# Edits to a minibinder against a Streptomyces helicase associated domain-containing protein

The target was a helicase associated domain-containing protein from Streptomyces, possibly a single domain of it.

Target sequence: MRADPRDRARARGGEAAAAPYAGRQWNAHLGAARQFFEREGHLKVPRKHVETVPSEDGREDQYRLGAWVNNQRSRVAGLSPERVEQLSKVGMRRS

Starting minibinder sequence: SEIEKAKKELEKLQEIREKGGLAVLLKILKSLSEKDQEKAQKEIDKMFKRLLKIVKGSKELMKMFHVVHDAFNEVLNAV

Computed backbone of the complex, before any changes:
Amino acid sequence: MRADPRDRARARGGEAAAAPYAGRQWNAHLGAARQFFEREGHLKVPRKHVETVPSEDGREDQYRLGAWVNNQRSRVAGLSPERVEQLSKVGMRRS
Amino acid sequence: SEIEKAKKELEKLQEIREKGGLAVLLKILKSLSEKDQEKAQKEIDKMFKRLLKIVKGSKELMKMFHVVHDAFNEVLNAV
């Protein structure tokens, strides 16, 4: 019950309900990856790592960054060139 | 032909995207157990990897592939 799709969509407000696939998730996770990279100097993120990103309104958002990075590596051949470039800028190496 | 089949599959996925079907997919995925979510994600990734191999040589089909693939990945990242 607590993990149902309504709770997630509600947490993202009207934007999530109207267009959950509009690049918002990509940009949020890329931002978490950028933070990790700027702190650690690499993007070798442990698979179960959760990155905490402070928001400007004083809240903290948590991202399963290790899983996300692993998934992008697995999907890289199918990503648009624009997204591949964005990943490269935050330390993702072709491997 | 395999290419024509893949084109029709991409067109169907694009229709799902255009008609709001990805919001429905997200709700369905979130209702699944973590194990079934992982299984569904793997099946979706497998489908796109198969389609990629078939359409890789067509510039026009690759443009459609990237649009659809990005949209589905947004759903998977939201789970």

All structures and changes in binding described here were predicted by computation, and none was measured.

## Ala78Gln

Ala78Gln, near the end of the binder's fourth helix, left the design level with the starting one by the score. Alanine had rested against the target's Gln25, and the longer glutamine reached Tyr21 as well. Perhaps offsetting this, the binder's Lys49 lost its hydrogen bond to target Ser74, and its Glu74 lost contact with target Gly23 and the Gln25 backbone. The edit was not kept.

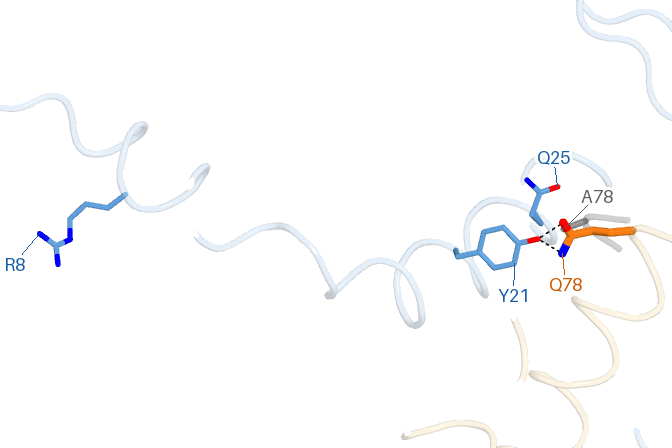
Ala78Gln near target Arg8, Tyr21 and Gln25, with the old side chain in gray, the new one in orange and target residues in blue. The close-ups each come from a single predicted structure, whose polar contacts are dashed; a bond that most other predictions lack is treated as absent in the text.

## Lys49Ile

Lys49Ile, in the binder's third helix, was predicted to destabilize the complex severely and was discarded. Lysine had formed a hydrogen bond with the target's Ser74, which the hydrocarbon side chain of isoleucine cannot do. The variant could not be placed reliably on the target, however, so the cause remained uncertain.

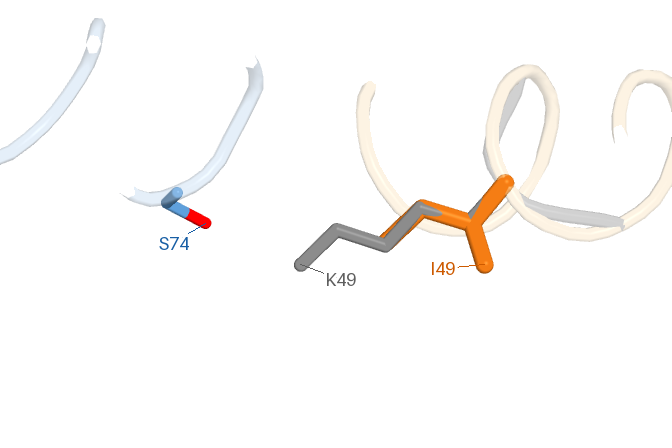
Lys49Ile beside target Ser74, with the variant laid onto the earlier pose.

## Lys27Val

With Lys27Val in its second helix, the design underperformed badly in silico, and lysine was retained. That lysine had no persistent contact with the target, yet the variant had no dependable binding position. The contacts did not explain this, although valine, branched close to the backbone, is generally a poor helix former.

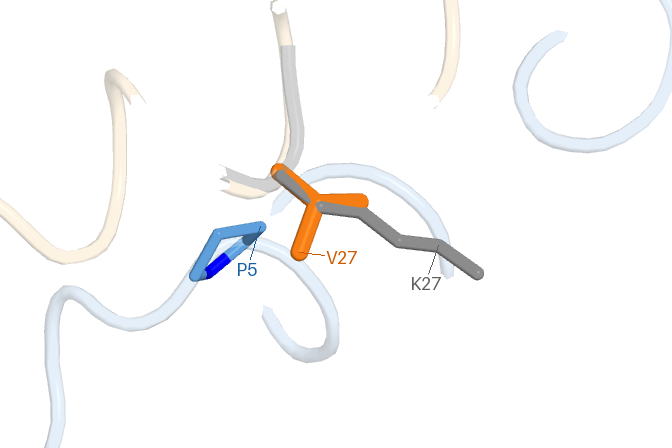
Lys27Val near target Pro5, with the variant laid onto the earlier pose.

## Lys30Glu

Lys30Glu, also in the second helix, was superior by the score and became the best design so far. Lysine had made no lasting contact, whereas glutamate grazed the target's Arg12, and the binder shifted on the target. Reversing the charge may have suited this arginine-rich stretch of the target, but so faint a contact offered only limited support for that explanation.

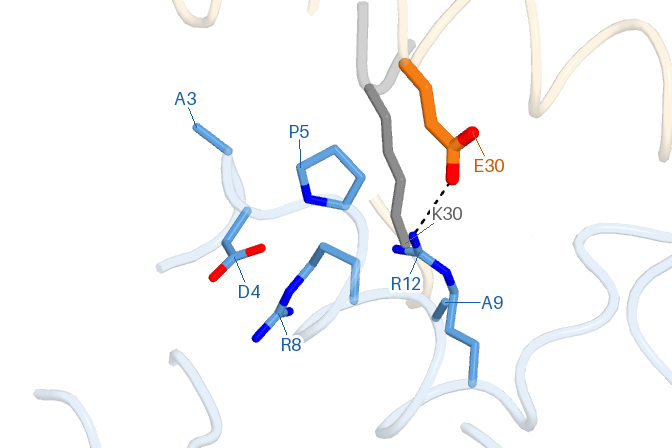
Lys30Glu with target Asp4, Pro5, Arg8, Ala9 and Arg12.

## Ala78Gln with Glu30 in place

Added to the best design so far, Ala78Gln was predicted to leave the stability of the complex about the same. Both side chains lay against target Gln25. As the binder moved, its Asn73 gained hydrogen bonds to target Gln72 and Arg75, and its Asn77 to Gln72. Meanwhile, binder Lys49 released target Ser74, and binder Glu74 released target Gly23 and the Arg24 backbone. The exchanges apparently balanced, and alanine stayed.

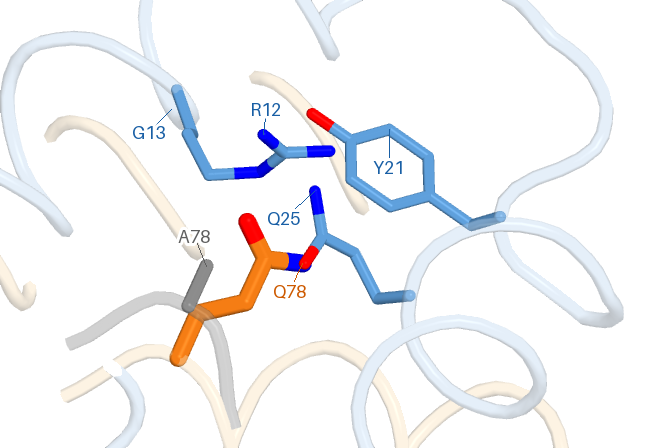
Ala78Gln with target Arg12, Gly13, Tyr21 and Gln25.

## Glu74Leu

The design carrying Glu74Leu, in the fourth helix, was expected to be a far weaker binder and was rejected. Glutamate had formed a salt bridge with target Arg83, hydrogen bonded to the backbone of Arg24, Gln25 and Trp26, and lain against Gly23 and Gln25. Leucine can neither pair with a charge nor accept hydrogen bonds through its side chain, which plausibly explained why no reliable binding position emerged.

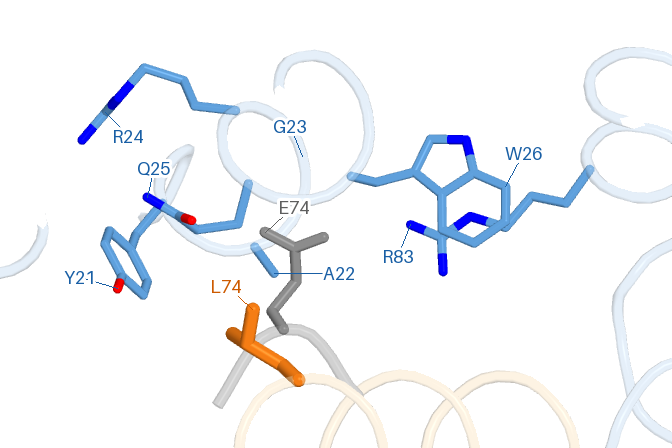
Glu74Leu with target Gly23, Arg24, Gln25, Trp26 and Arg83.

## Arg17Lys

Arg17Lys, which preserved a positive charge in the first helix, performed on a par with the best design so far in silico. Arg17 had touched target Tyr21 in the starting design, but by now it had no stable partner, and lysine found none either. The binder shifted and its Asn77 left target Trp68, at no evident cost. Arginine was retained.

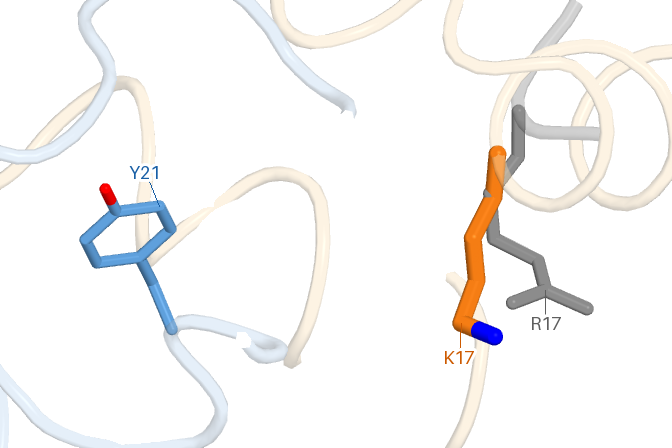
Arg17Lys near target Tyr21.

## Arg17Phe

The score was also essentially unchanged by Arg17Phe, which was set aside. Like arginine, the aromatic ring did not engage the target consistently. In the altered pose, binder His66 gained contact with target Leu79, while binder Asn77 lost Trp68 and its hydrogen bond to Arg75. Tolerance of both lysine and phenylalanine suggested that position 17 contributed little.

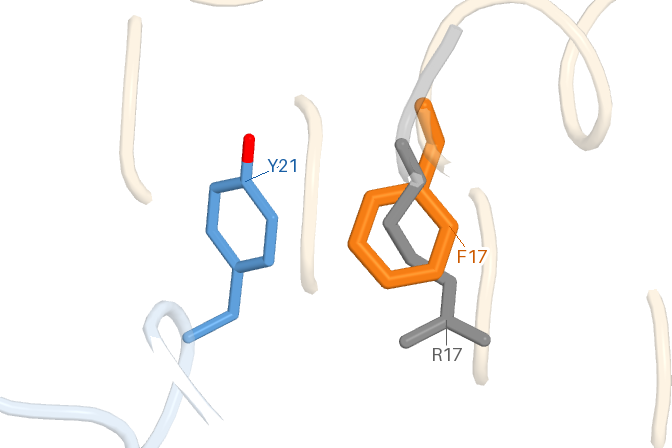
Arg17Phe near target Tyr21.

## Leu26Phe

Leu26Phe, in the second helix, was predicted neither to stabilize nor to destabilize the complex appreciably. Leucine had not held any target contact, and the larger ring only brushed target Gly13, probably burying too little surface to matter. The edit was not carried forward.

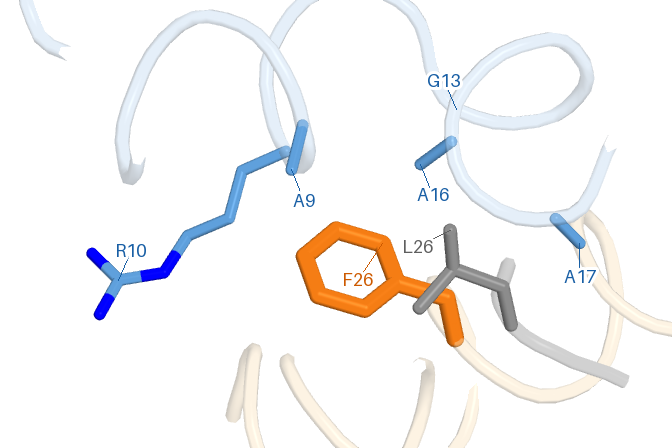
Leu26Phe with target Ala9, Arg10, Gly13, Ala16 and Ala17.

## Asn73Phe

Asn73Phe, in the fourth helix, was inferior by the score and was dropped. Phenylalanine lay against target Arg75 as asparagine had, but the residues a helical turn to either side lost their partners. Binder His69 gave up both its packing and its hydrogen bond with target Gly78, and binder Asn77 separated from Trp68. The bulky ring may have kept the helix from seating closely.

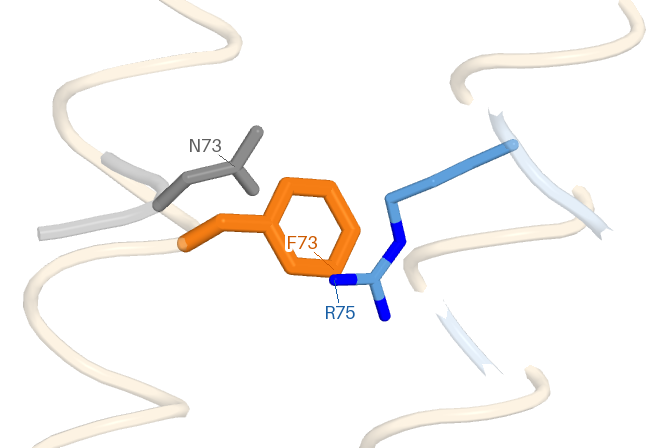
Asn73Phe beside target Arg75.

## Ala23Glu

The design with Ala23Glu was expected to bind about as well as the best design so far. In the second helix, alanine had nestled against target Ala17, whereas the longer, charged glutamate had no regular partner. That small nonpolar contact therefore seemed dispensable, but the edit brought no gain and was not adopted.

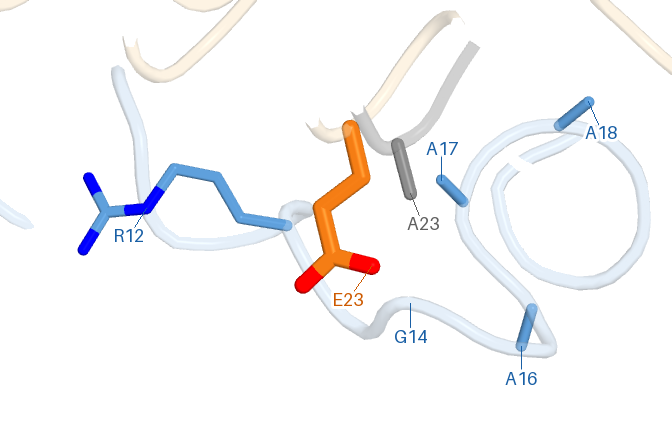
Ala23Glu with target Arg12, Gly14, Ala16, Ala17 and Ala18.

## Ala71Asp

Ala71Asp underperformed in silico, so alanine remained at this fourth-helix position. It had no sustained contact in the best design so far, while aspartate just reached target Tyr21 and the pose changed. The contacts gave no clear cause. Aspartate favors helices less than alanine, and it may also have crowded negative charge between the binder's Asp70 and Glu74.

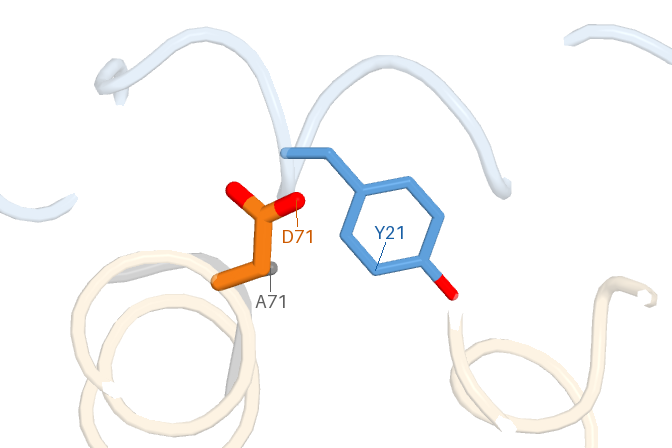
Ala71Asp beside target Tyr21.

## Lys49Glu

A weaker binder was expected from Lys49Glu, and it was not retained. Lysine had hydrogen bonded to both the side chain and the backbone of target Ser74, whereas glutamate made no lasting contact. The binder moved, and its Asn77 lost target Trp68 and Arg75. Lysine thus fared better than either isoleucine or glutamate. Its bond to the serine was unlikely to be the whole reason, since Ala78Gln had lost it without penalty.

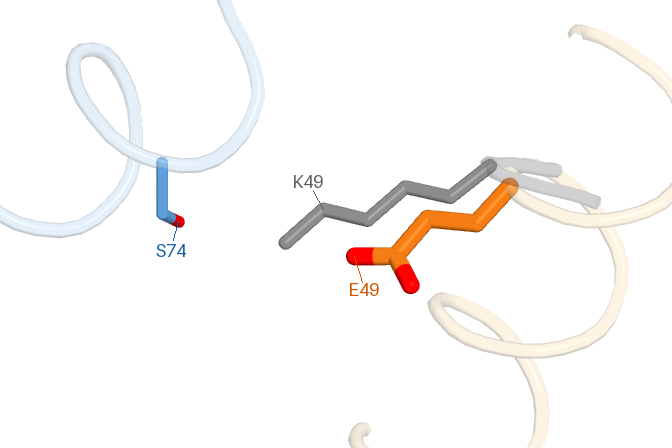
Lys49Glu beside target Ser74.

## His69Phe

His69Phe, in the fourth helix, was predicted to stabilize the complex, and this design became the best so far. Histidine had touched target Gly78 and hydrogen bonded to its backbone. Phenylalanine gave up that bond but spread across Arg75, Gly78 and Leu79. Glycine leaves room for a ring, while leucine and the hydrocarbon stem of arginine offer nonpolar surface, so broader packing was a likely source of the gain.

The binder also resettled. Its His66 reached target Pro81, its Asp70 hydrogen bonded to Ser80, and its Asn73 to Gln72. In exchange, binder Lys49 lost its hydrogen bond to target Ser74, and binder Glu74 lost those to the Arg24 and Gln25 backbone.

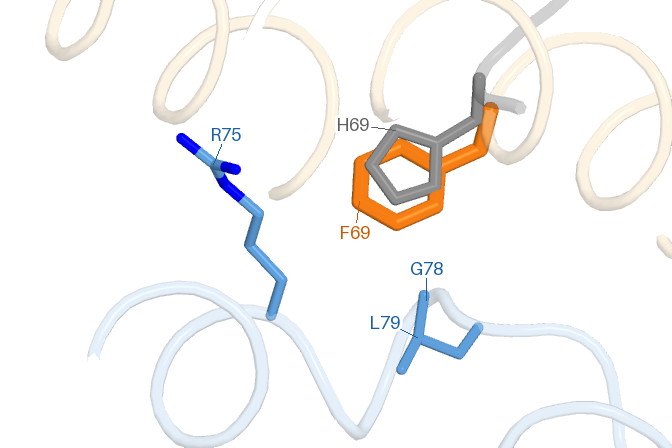
His69Phe with target Arg75, Gly78 and Leu79.

## Ala78Gln with Glu30 and Phe69 in place

In this background, Ala78Gln was comparable by the score to the best design so far. Alanine no longer touched the target consistently. Glutamine restored contact with target Gln25, and binder His66 additionally met Leu79. These extra contacts brought no predicted benefit, and alanine was kept.

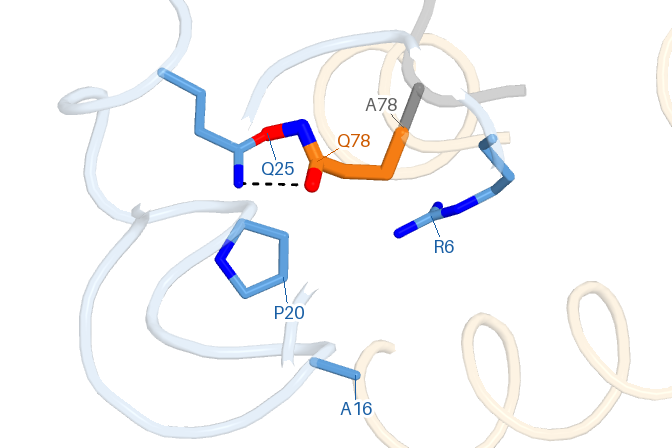
Ala78Gln with target Arg6, Ala16, Pro20 and Gln25.

## Asn73Gln

Lengthening the amide side chain through Asn73Gln was predicted to destabilize the complex, and the edit was rejected. Asparagine had hydrogen bonded to target Gln72 and Arg75, while glutamine bonded to and lay against Arg75 alone. Binder Glu74 recovered its contacts with target Arg24 and Gln25, but the binder also lost the links from His66 to target Pro81, Asp70 to Ser80 and Asn77 to Gln72. Together with Asn73Phe, this suggested that larger side chains here disturbed the fit of neighboring residues.

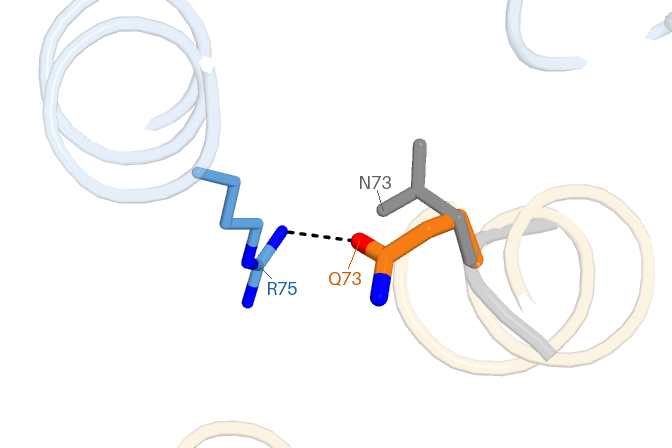
Asn73Gln beside target Arg75, with the old binder laid onto the new pose.

## Glu74Asp

Glu74Asp outperformed the best design so far in silico and was carried forward. The salt bridge to target Arg83 had become glutamate's only steady contact, and aspartate preserved it with a shorter side chain. Binder His66 gained packing against target Leu79, and binder Asp70 against Ser80. The shorter reach may have let the helix settle closer to this loop. Set beside Glu74Leu, the result pointed to negative charge as the important property at this position.

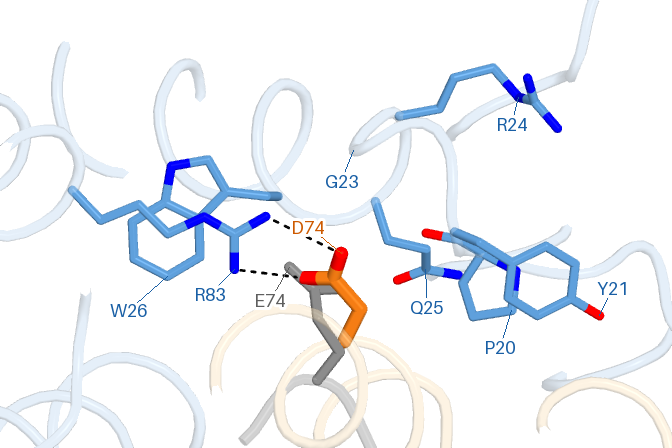
Glu74Asp with target Tyr21, Gly23, Arg24, Gln25, Trp26 and Arg83.

## The final design

The best design overall combined Lys30Glu, His69Phe and Glu74Asp. It was far superior to the starting design by the score, and its interface was predicted with confidence.

Final minibinder sequence: SEIEKAKKELEKLQEIREKGGLAVLLKILESLSEKDQEKAQKEIDKMFKRLLKIVKGSKELMKMFHVVFDAFNDVLNAV

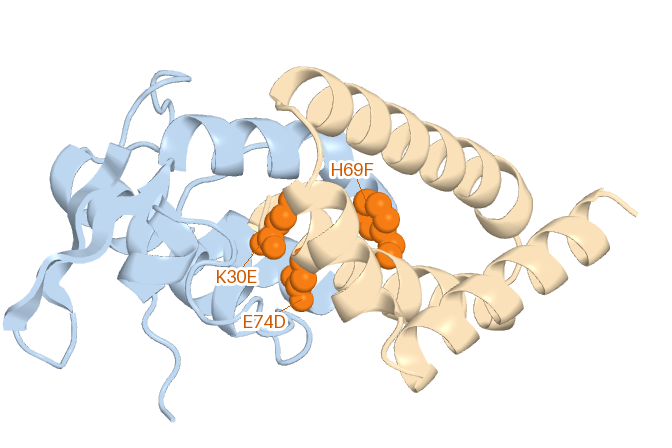
The whole final complex, with the target in pale blue, the binder in pale orange and side chains that differ from the start as orange spheres.

## What the predictions favored for this target

The binder's fourth helix carried most of the modelled interface. The predictions favored a nonpolar ring at position 69, covering target Arg75, Gly78 and Leu79. They also favored a compact asparagine at 73, hydrogen bonded to target Gln72 and Arg75, and an acid at 74, preferably aspartate, paired with target Arg83. Away from this helix, glutamate was preferred to lysine at binder position 30, near target Arg12.

Several unedited binder residues completed the interface, although their requirements went untested. Asp45 and Asp70 formed salt bridges with target Arg75 and Arg83, respectively. Leu52, Phe65 and Leu76 lay against target Ala77, Gly78 and Arg75, in that order. His66 bound along target Gly78 to Pro81, and Asn77 engaged target Trp68, Gln72 and Arg75.

The predictions argued against leucine at binder position 74, larger side chains at 73 and aspartate at 71. They also favored keeping Lys27 and Lys49, even though neither had a steady contact in the final complex. The edits tried at 17, 23, 26 and 78 made little difference. Overall, the predictions favored close nonpolar packing around target Gly78, flanked by short polar side chains and by acids facing the target's arginines.